# Edit by edit: a minibinder against CsoR

The target is the repressor CsoR of the copZA operon, from Cyanobacteriota.

Target sequence: MPHAQQQQVLNRLARIKGHIEGIQGMIEADRSCPDVVLQLVAVRSALNKVAQIVLLDHIEHCLIEATEMGEFEGELKNFEKALDLLI

Starting binder: SEREELIREIRAALAELRRRRRARLEQLAAQDSTEEVIVSRGDASEEEVFDAFAEAEADGEPSSSRYLRFLKRAIRRLRRLLEELQRLQQ

The two are predicted to dock like this:
């Protein structure tokens, strides 16, 4: 992942890291379970968007490489398996 | 010919896939700065927790779930078209 997508992914992960550190602080401060769970849900949603960016970058590379190497069908099968992990 | 029609369908499916990919990446980039603020309120009730969890499961956002399902269908269709094309070449 060499392009603008890489920088966006890294920026999103840095924010997620800070968010998780904030959640650790909430737990150390004995914040209520509902408050902590809402923050964890927000982190999960943010991670899902990062995963979508990574997957969308991967599909473009699979399509380019397979066409050049003649293994197009095999790459699509691998990509479909990766999608099953996110759905 | 049947072969030429399959090649046309494959090219059209790839073009749509790339267009939809570009649009989704642009949408995600536009959302990049705004998400963290929504859940910063204290004193959440159990009902609020359940609602937030249900919203995250529904998508988490409906657009994410819808896009991933579209993507899975598009890839499956491309694979089937390629298998049929290879069968016709034998």
């Amino acid at each position: 992942m060499p392009h603008a997508q890489q920088q966006q992914v890294l920026n999103r992960l840095a924010r997620i890291k800070g968010h998780i550190e904030g959640i650790q602080g909430m737990i150390e401060a004995d914040r209520s379970c509902p408050d902590v769970v809402l923050q964890l849900v927000a982190v999960r949603s943010a991670l899902n968007k990062v995963a979508q960016i990574v997957l969308l970058d991967h599909i473009e590379h699979c399509l380019i490489e397979a066409t050049e190497m003649g293994e197009f069908e095999g790459e699509l099968k691998n990509f479909e398996k990766a999608l099953d992990l996110l759905i | 010919s049947e072969r030429e029609e399959l090649i046309r369908e494959i090219r059209a499916a790839l073009a749509e896939l790339r267009r939809r990919r570009r649009a989704r990446l642009e949408q995600l980039a536009a959302q990049d700065s705004t998400e963290e603020v929504i859940v910063s309120r204290g004193d959440a009730s159990e009902e609020e927790v359940f609602d937030a969890f249900a919203e995250a499961e529904a998508d988490g956002e409906p657009s994410s779930s819808r896009y991933l399902r579209f993507l899975k269908r598009a890839i499956r269709r491309l694979r089937r078209l390629l298998e049929e094309l290879q069968r016709l070449q034998q």

The structures and outcomes below are all computed, not measured, so any effect on binding described here is a prediction.

## 1. L25S + E83F

The first candidate carries two edits to the starting design, which serves as the first parent: L25S on helix 1 and E83F on helix 2. Together they are disfavored by the calculation.

In the parent, L25 sits against the target's Q5, I53 and L56, a mostly greasy patch. E83 lies beside the target's E73, where two negative charges face each other. The model gives no trustworthy placement for the edited binder, so its new contacts can't be described. A likely part of the problem is that serine is too small and polar to replace leucine against I53 and L56. Removing the E83 charge does not rescue the pair, but the two effects can't be separated. The parent stays.

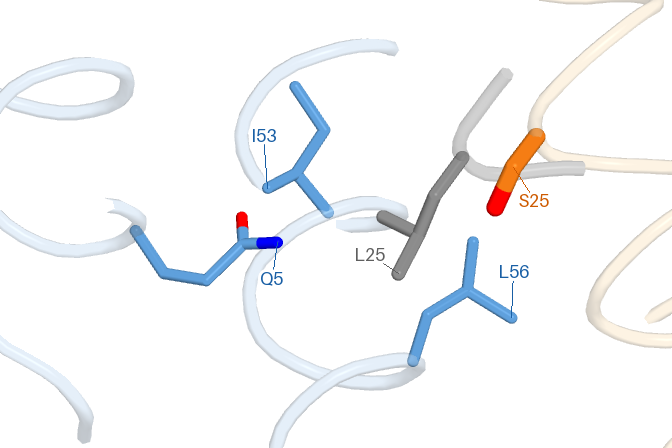
Close-up of L25S, with the old side chain in gray, the new one in orange, and the target's Q5, I53 and L56 in blue. In every panel, a dashed line is a polar contact in that particular model; some don't hold up in repeat predictions, and the text doesn't count them.

## 2. L68V + L78M

Both edits in this candidate fall on helix 2: L68V and L78M. The pair is expected to reduce affinity.

L68 in the parent packs against the target's Q52, L86 and I87, while L78 has only a glancing contact with the target's L76. Once again the edited binder has no reliable modelled position. Valine is shorter than leucine, so it may fill the space by L86 and I87 less well. That is an inference, and L78M could also contribute. Neither edit is kept.

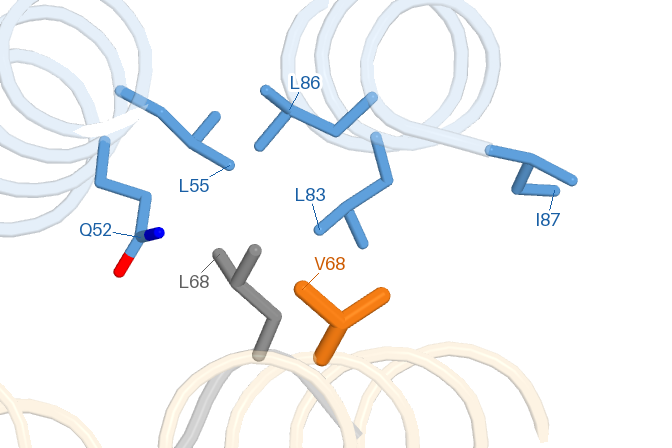
Close-up of L68V beside the target's Q52, L55, L83, L86 and I87.

## 3. L28K + L68T

Here L28K on helix 1 is joined by L68T on helix 2. The calculation disfavors this candidate too.

The parent's L28 packs on the target's K49 and I53, and its backbone hydrogen-bonds to the target's R12. L68 has the same contacts as before, with Q52, L86 and I87. The model cannot place the edited binder with confidence. A plausible reason is charge: a lysine at 28 would bring a positive group toward K49 and R12, which are both positive already. Threonine at 68 also gives up greasy surface, so the blame can't be assigned to one edit. The parent is unchanged.

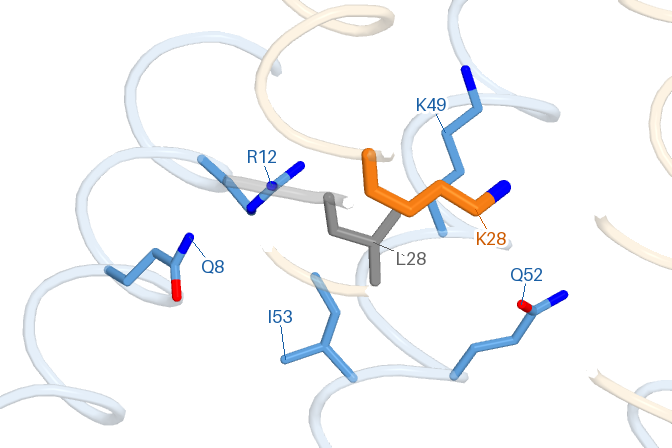
Close-up of L28K near the target's Q8, R12, K49, Q52 and I53.

## 4. F50M + R79I

Two helix 2 positions change in this candidate, F50M and R79I. The combination is favored by the calculation and becomes the new parent.

At 50, neither phenylalanine nor methionine holds a steady contact with the target at this stage. At 79, arginine packs on the target's L76 and K77 and forms a salt bridge with E80. Isoleucine keeps the packing but gives up the salt bridge. Nearby, the binder's E83 gains a salt bridge with the target's K77. Isoleucine may suit the greasy side of L76, and it removes a positive charge from beside K77. Still, the two edits were only seen together, so neither can claim the gain.

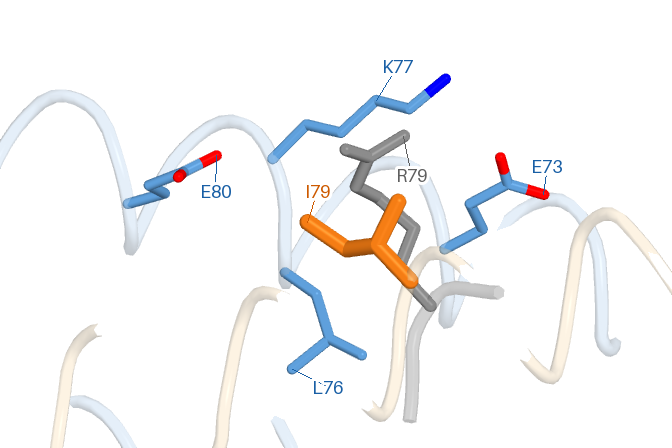
Close-up of R79I with the target's E73, L76, K77 and E80.

## 5. L82M

This candidate makes a single edit, L82M, toward the end of helix 2. The calculation puts it level with the parent.

L82 packs on the target's M69, F72 and E73. Methionine stays on F72, lets go of M69 and E73, and picks up L76. One greasy side chain of similar size replaces another, which probably explains why so little changes. Elsewhere, the binder's L17 gains packing on the target's L63 and R21 gains a salt bridge with E60, while L14 loses F72 and I75 loses L76. The edit is not carried forward.

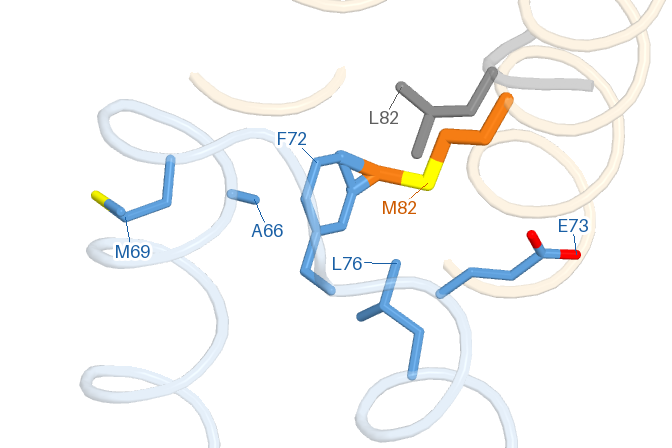
Close-up of L82M and the target's A66, M69, F72, E73 and L76.

## 6. K72W

On helix 2, K72W swaps a lysine for a large aromatic side chain. It is expected to reduce affinity.

The parent's K72 forms a salt bridge with the target's D84 and packs on I87. Tryptophan still reaches both, with a hydrogen bond to D84 in place of the salt bridge, and adds packing on L83. So contact is not lost; its character changes. The likely cost is the positive charge, since D84 and the neighboring E80 are both acidic. K72 remains.

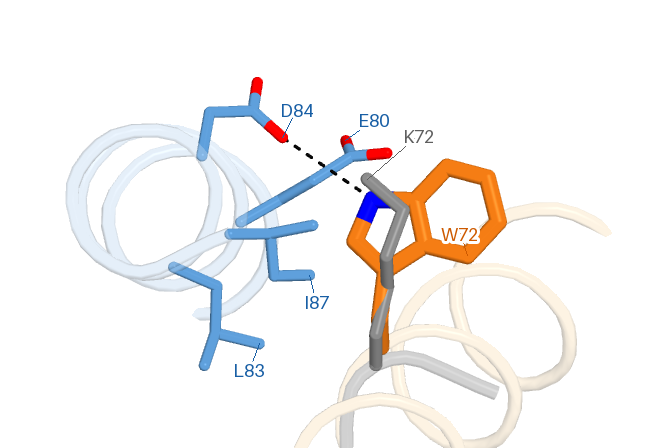
Close-up of K72W by the target's E80, L83, D84 and I87.

## 7. L28I + R76V

This candidate pairs L28I on helix 1 with R76V on helix 2. The calculation disfavors it.

L28 packs on the target's K49, and its backbone hydrogen-bonds to R12. With isoleucine, that hydrogen bond is gone and the packing moves to I53. At 76, arginine forms a salt bridge with the target's E80, while valine hardly reaches it. The binder's K72 takes up a salt bridge with E80 instead, but the binder's D32 loses its packing on Q8 and R12. Losing a positive charge opposite E80 is a reasonable explanation, though the change at 28 may matter as well. Both edits are dropped.

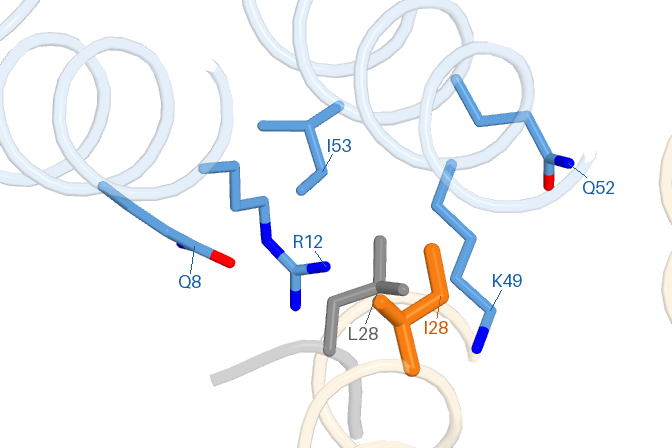
Close-up of L28I around the target's Q8, R12, K49, Q52 and I53.

## 8. S40N

S40N sits at the far end of helix 1 and exchanges one small polar residue for a somewhat larger one. Predicted affinity is essentially unchanged.

S40 only grazes the target's Q39, and N40 has no steady contact at all. Changes elsewhere are mixed: the binder's V39 gains packing on the target's H19, while L14 loses F72, L82 loses M69 and Q86 loses a hydrogen bond to E73. A polar swap at the margin of the interface has little to work with, which fits the flat result. The parent keeps S40.

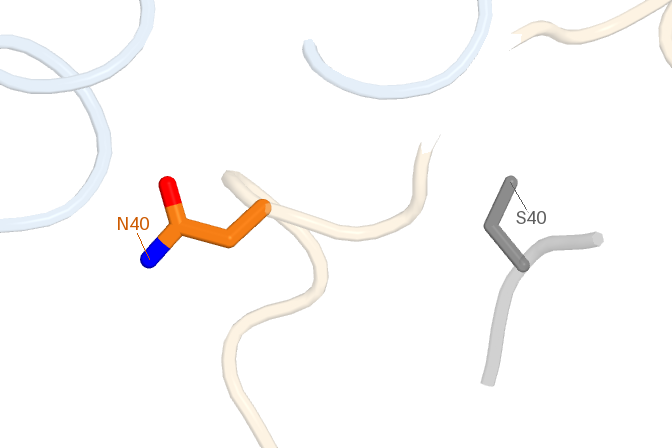
Close-up of S40N, with the old binder laid onto the new pose and no target residue near enough to be drawn.

## 9. L14Q + S65Q

Glutamine enters at two places in this candidate: L14Q on helix 1 and S65Q on helix 2. The pair is favored by the calculation, and both edits join the parent.

Q14 packs on the target's L63 and F72, just as L14 did. Position 65 has no steady contact before or after. Two contacts appear nearby, L17 on the target's L63 and a salt bridge from R21 to E60, but both also appeared with L82M, which brought no gain. The contacts therefore don't explain this improvement, and it can't be assigned to either glutamine.

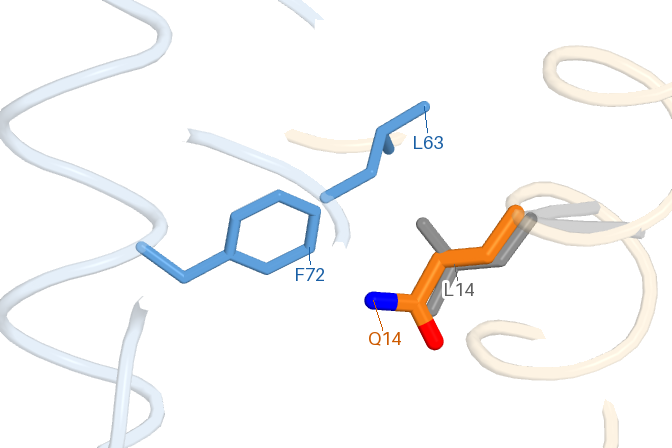
Close-up of L14Q against the target's L63 and F72.

## 10. Q86R

Near the end of helix 2, Q86R replaces a neutral side chain with a positive one. The calculation favors it strongly, and R86 becomes part of the parent.

Q86 barely meets the target's E73. R86 forms a salt bridge with it, despite also lying close to the positively charged K77. The opposite charge of E73 is the likeliest source of the gain. Other contacts shift too: the binder's K72 gains a salt bridge with the target's E80, and L85 packs on M69.

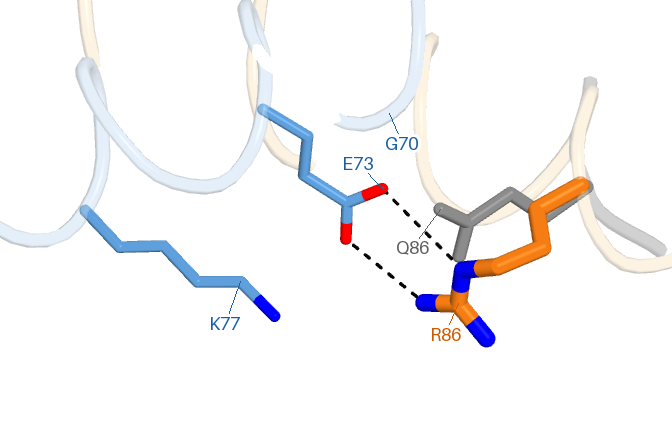
Close-up of Q86R with the target's G70, E73 and K77.

## 11. R24Y

The next candidate has R24Y, in the middle of helix 1. It is strongly disfavored by the calculation.

R24 hydrogen-bonds to the target's Q52 and packs on L56, so it serves a polar and a greasy neighbor at once. With tyrosine, the model finds no dependable position for the binder. Tyrosine is aromatic and uncharged, and it apparently can't stand in for the long arginine here, though without a trusted structure the reason stays open. R24 is retained.

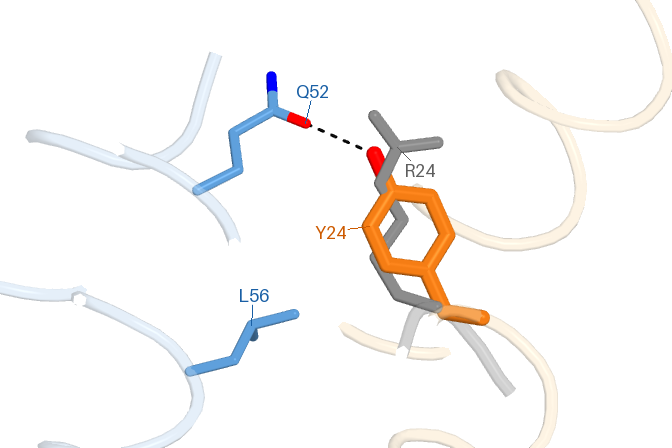
Close-up of R24Y next to the target's Q52 and L56.

## 12. A54S

A54S is a very small edit on helix 2, adding a single hydroxyl group. It is expected to reduce affinity.

A54 lightly touches the target's Q39 and A42; S54 has no steady contact. The surroundings change in both directions. The binder gains a salt bridge from R18 to the target's E60, and packing from E35 on K49 and E36 on R15. It loses packing from M50 on H19 and G22, and from D32 on Q8. Serine's extra polarity may suit the spot near A42 less well, but the mixed contacts don't settle the matter. Alanine stays.

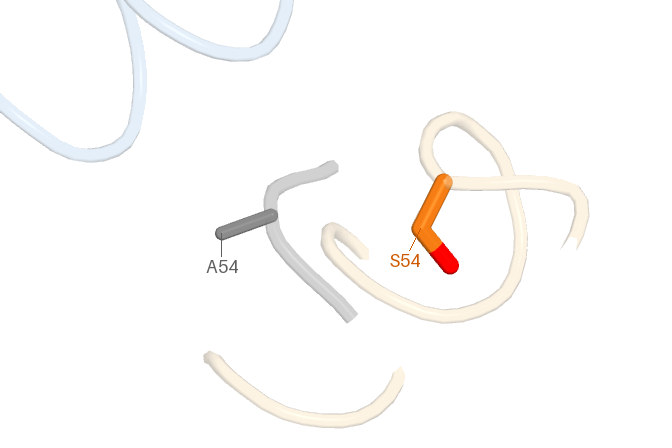
Close-up of A54S, showing the old binder laid onto the new pose, with no target residue within drawing distance.

## 13. L82A

Position 82 on helix 2 comes up again, now as L82A. The calculation sees no real difference from the parent.

Leucine packs on the target's M69, F72 and E73. The much smaller alanine gives up M69 but still meets F72 and E73, and the binder's I10 adds packing on F72. That may offset the lost bulk. Along with L82M, this suggests that the position tolerates greasy side chains of quite different sizes. L82 is kept.

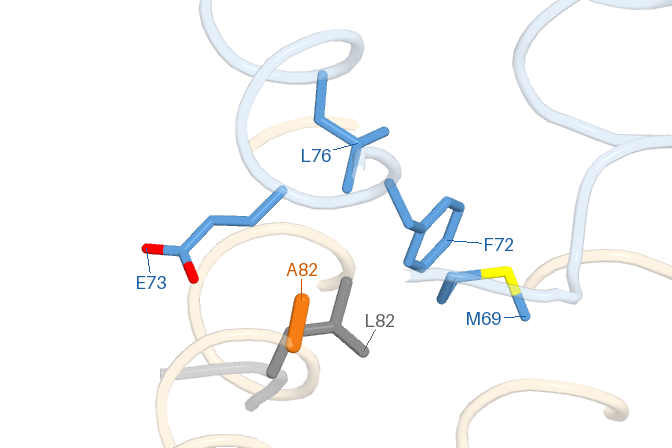
Close-up of L82A near the target's M69, F72, E73 and L76.

## 14. G60T

G60T gives a side chain to a helix 2 glycine that had none. The edit is favored by the calculation and is carried forward.

G60 only brushes the target's K49, whereas T60 hydrogen-bonds to it. The binder's R18 also gains a salt bridge with the target's E60 and packing on L63, while E57 loses its packing on K49. The simplest inference is that threonine offers K49 a polar partner that glycine lacks.

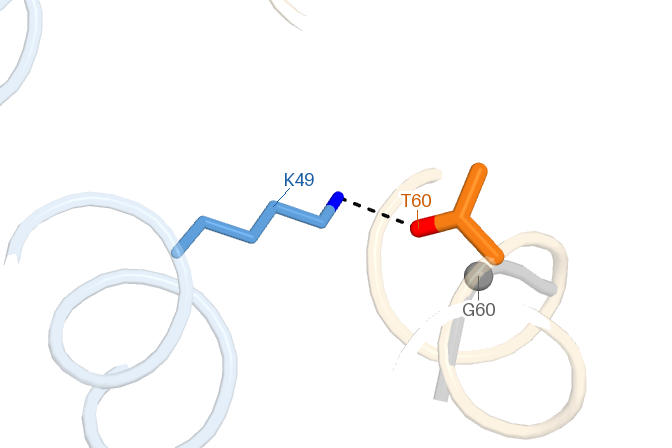
Close-up of G60T and the target's K49.

## 15. E35L

On helix 1, E35L trades a negative charge for a greasy side chain. Predicted affinity stays about where it was.

E35 forms a salt bridge with the target's K49. L35 loses it and packs on R15 instead. The binder's F53 moves from A42 to R15, L28 loses packing on I53, and Q14 loses a hydrogen bond to the backbone of L63. The new packing may roughly compensate for the lost charge pair. The parent keeps E35.

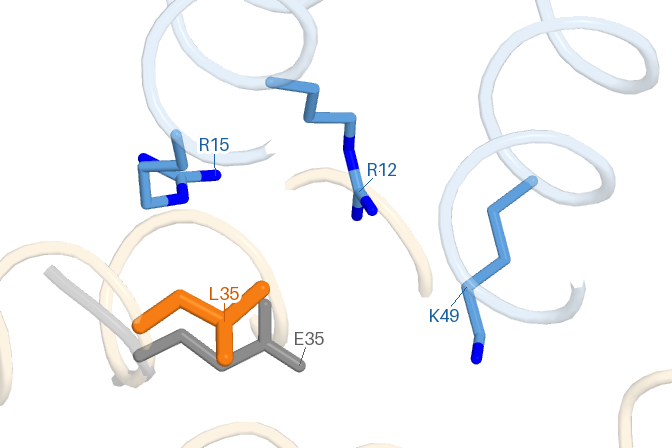
Close-up of E35L among the target's R12, R15 and K49.

## 16. L25M + E35L

This candidate puts E35L together with L25M, both on helix 1. It comes out on a par with the parent.

M25 keeps the packing of L25 on the target's I53 and L56 and adds Q5. L35 again exchanges the salt bridge with K49 for packing on R15. The binder's I75 gains I59, while L28 loses I53, L68 loses L86, and Q14 loses its hydrogen bond to the backbone of L63. Methionine resembles leucine in size and greasiness, which fits a neutral result. Neither edit is adopted.

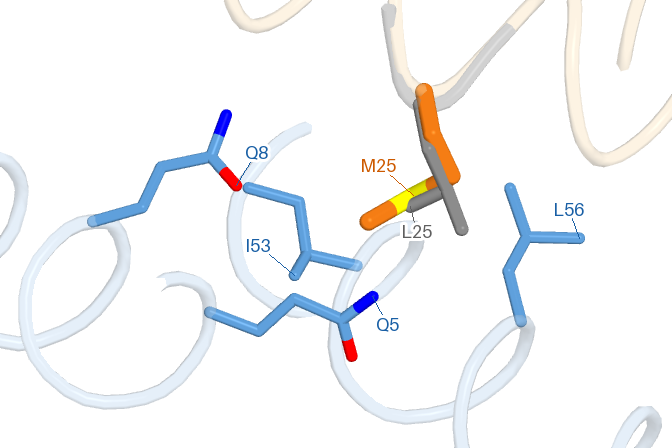
Close-up of L25M with the target's Q5, Q8, I53 and L56.

## The overall best

The best design is the parent left by G60T. It carries F50M, R79I, L14Q, S65Q, Q86R and G60T, and the calculation strongly favors it over the starting binder.

Final binder: SEREELIREIRAAQAELRRRRRARLEQLAAQDSTEEVIVSRGDASEEEVMDAFAEAEADTEPSSQRYLRFLKRAIRRLIRLLEELRRLQQ

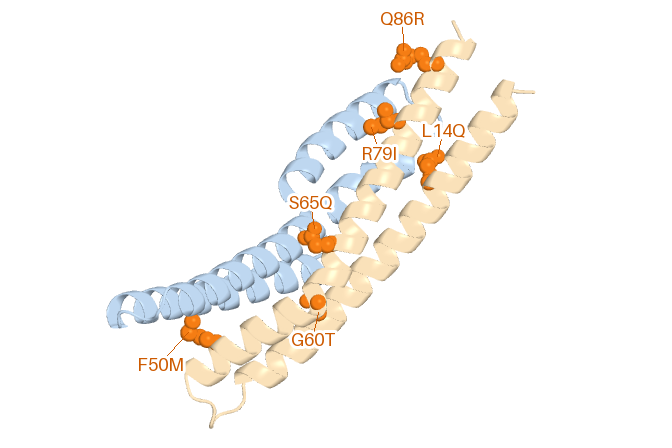
The whole final complex, with the target in pale blue, the binder in pale orange, and the side chains that differ from the start as orange spheres.

## What this target wants from a binder

The predictions favor positive side chains on helix 2 facing the target's acidic residues. R86 opposite E73 is the clearest case, because it was tested alone and gained strongly. K72, near D84 and E80, also looks worth keeping: even a tryptophan that held most of its contacts was disfavored. R76 opposite E80 fits the pattern, but its loss was only tested alongside L28I. Not every charge pair matters equally, since R79I gave one up within a favored pair and E35L did so at no predicted cost.

On helix 1, R24 appears to need its arginine, which serves both Q52 and L56; tyrosine there is the change to avoid most. Around K49, a small polar side chain such as T60 is favored over glycine.

The greasy contacts call for leucine or something close to it. At 25, methionine passes in a neutral pair, while serine appeared in a disfavored one. At 28 and 68, every replacement tried came in a disfavored pair, so keeping leucine is the cautious choice rather than a proven need. Position 82 is forgiving, with leucine, methionine and alanine about equal. Position 54 favors alanine over serine, and position 40 seems to matter little.

M50 with I79, and Q14 with Q65, are best kept as pairs, because their separate contributions are unknown. In short, the predictions favor placing positive charge by E73, E80 and D84, keeping leucine-like side chains against I53, L56, L86 and I87, and not bringing lysine toward R12 and K49.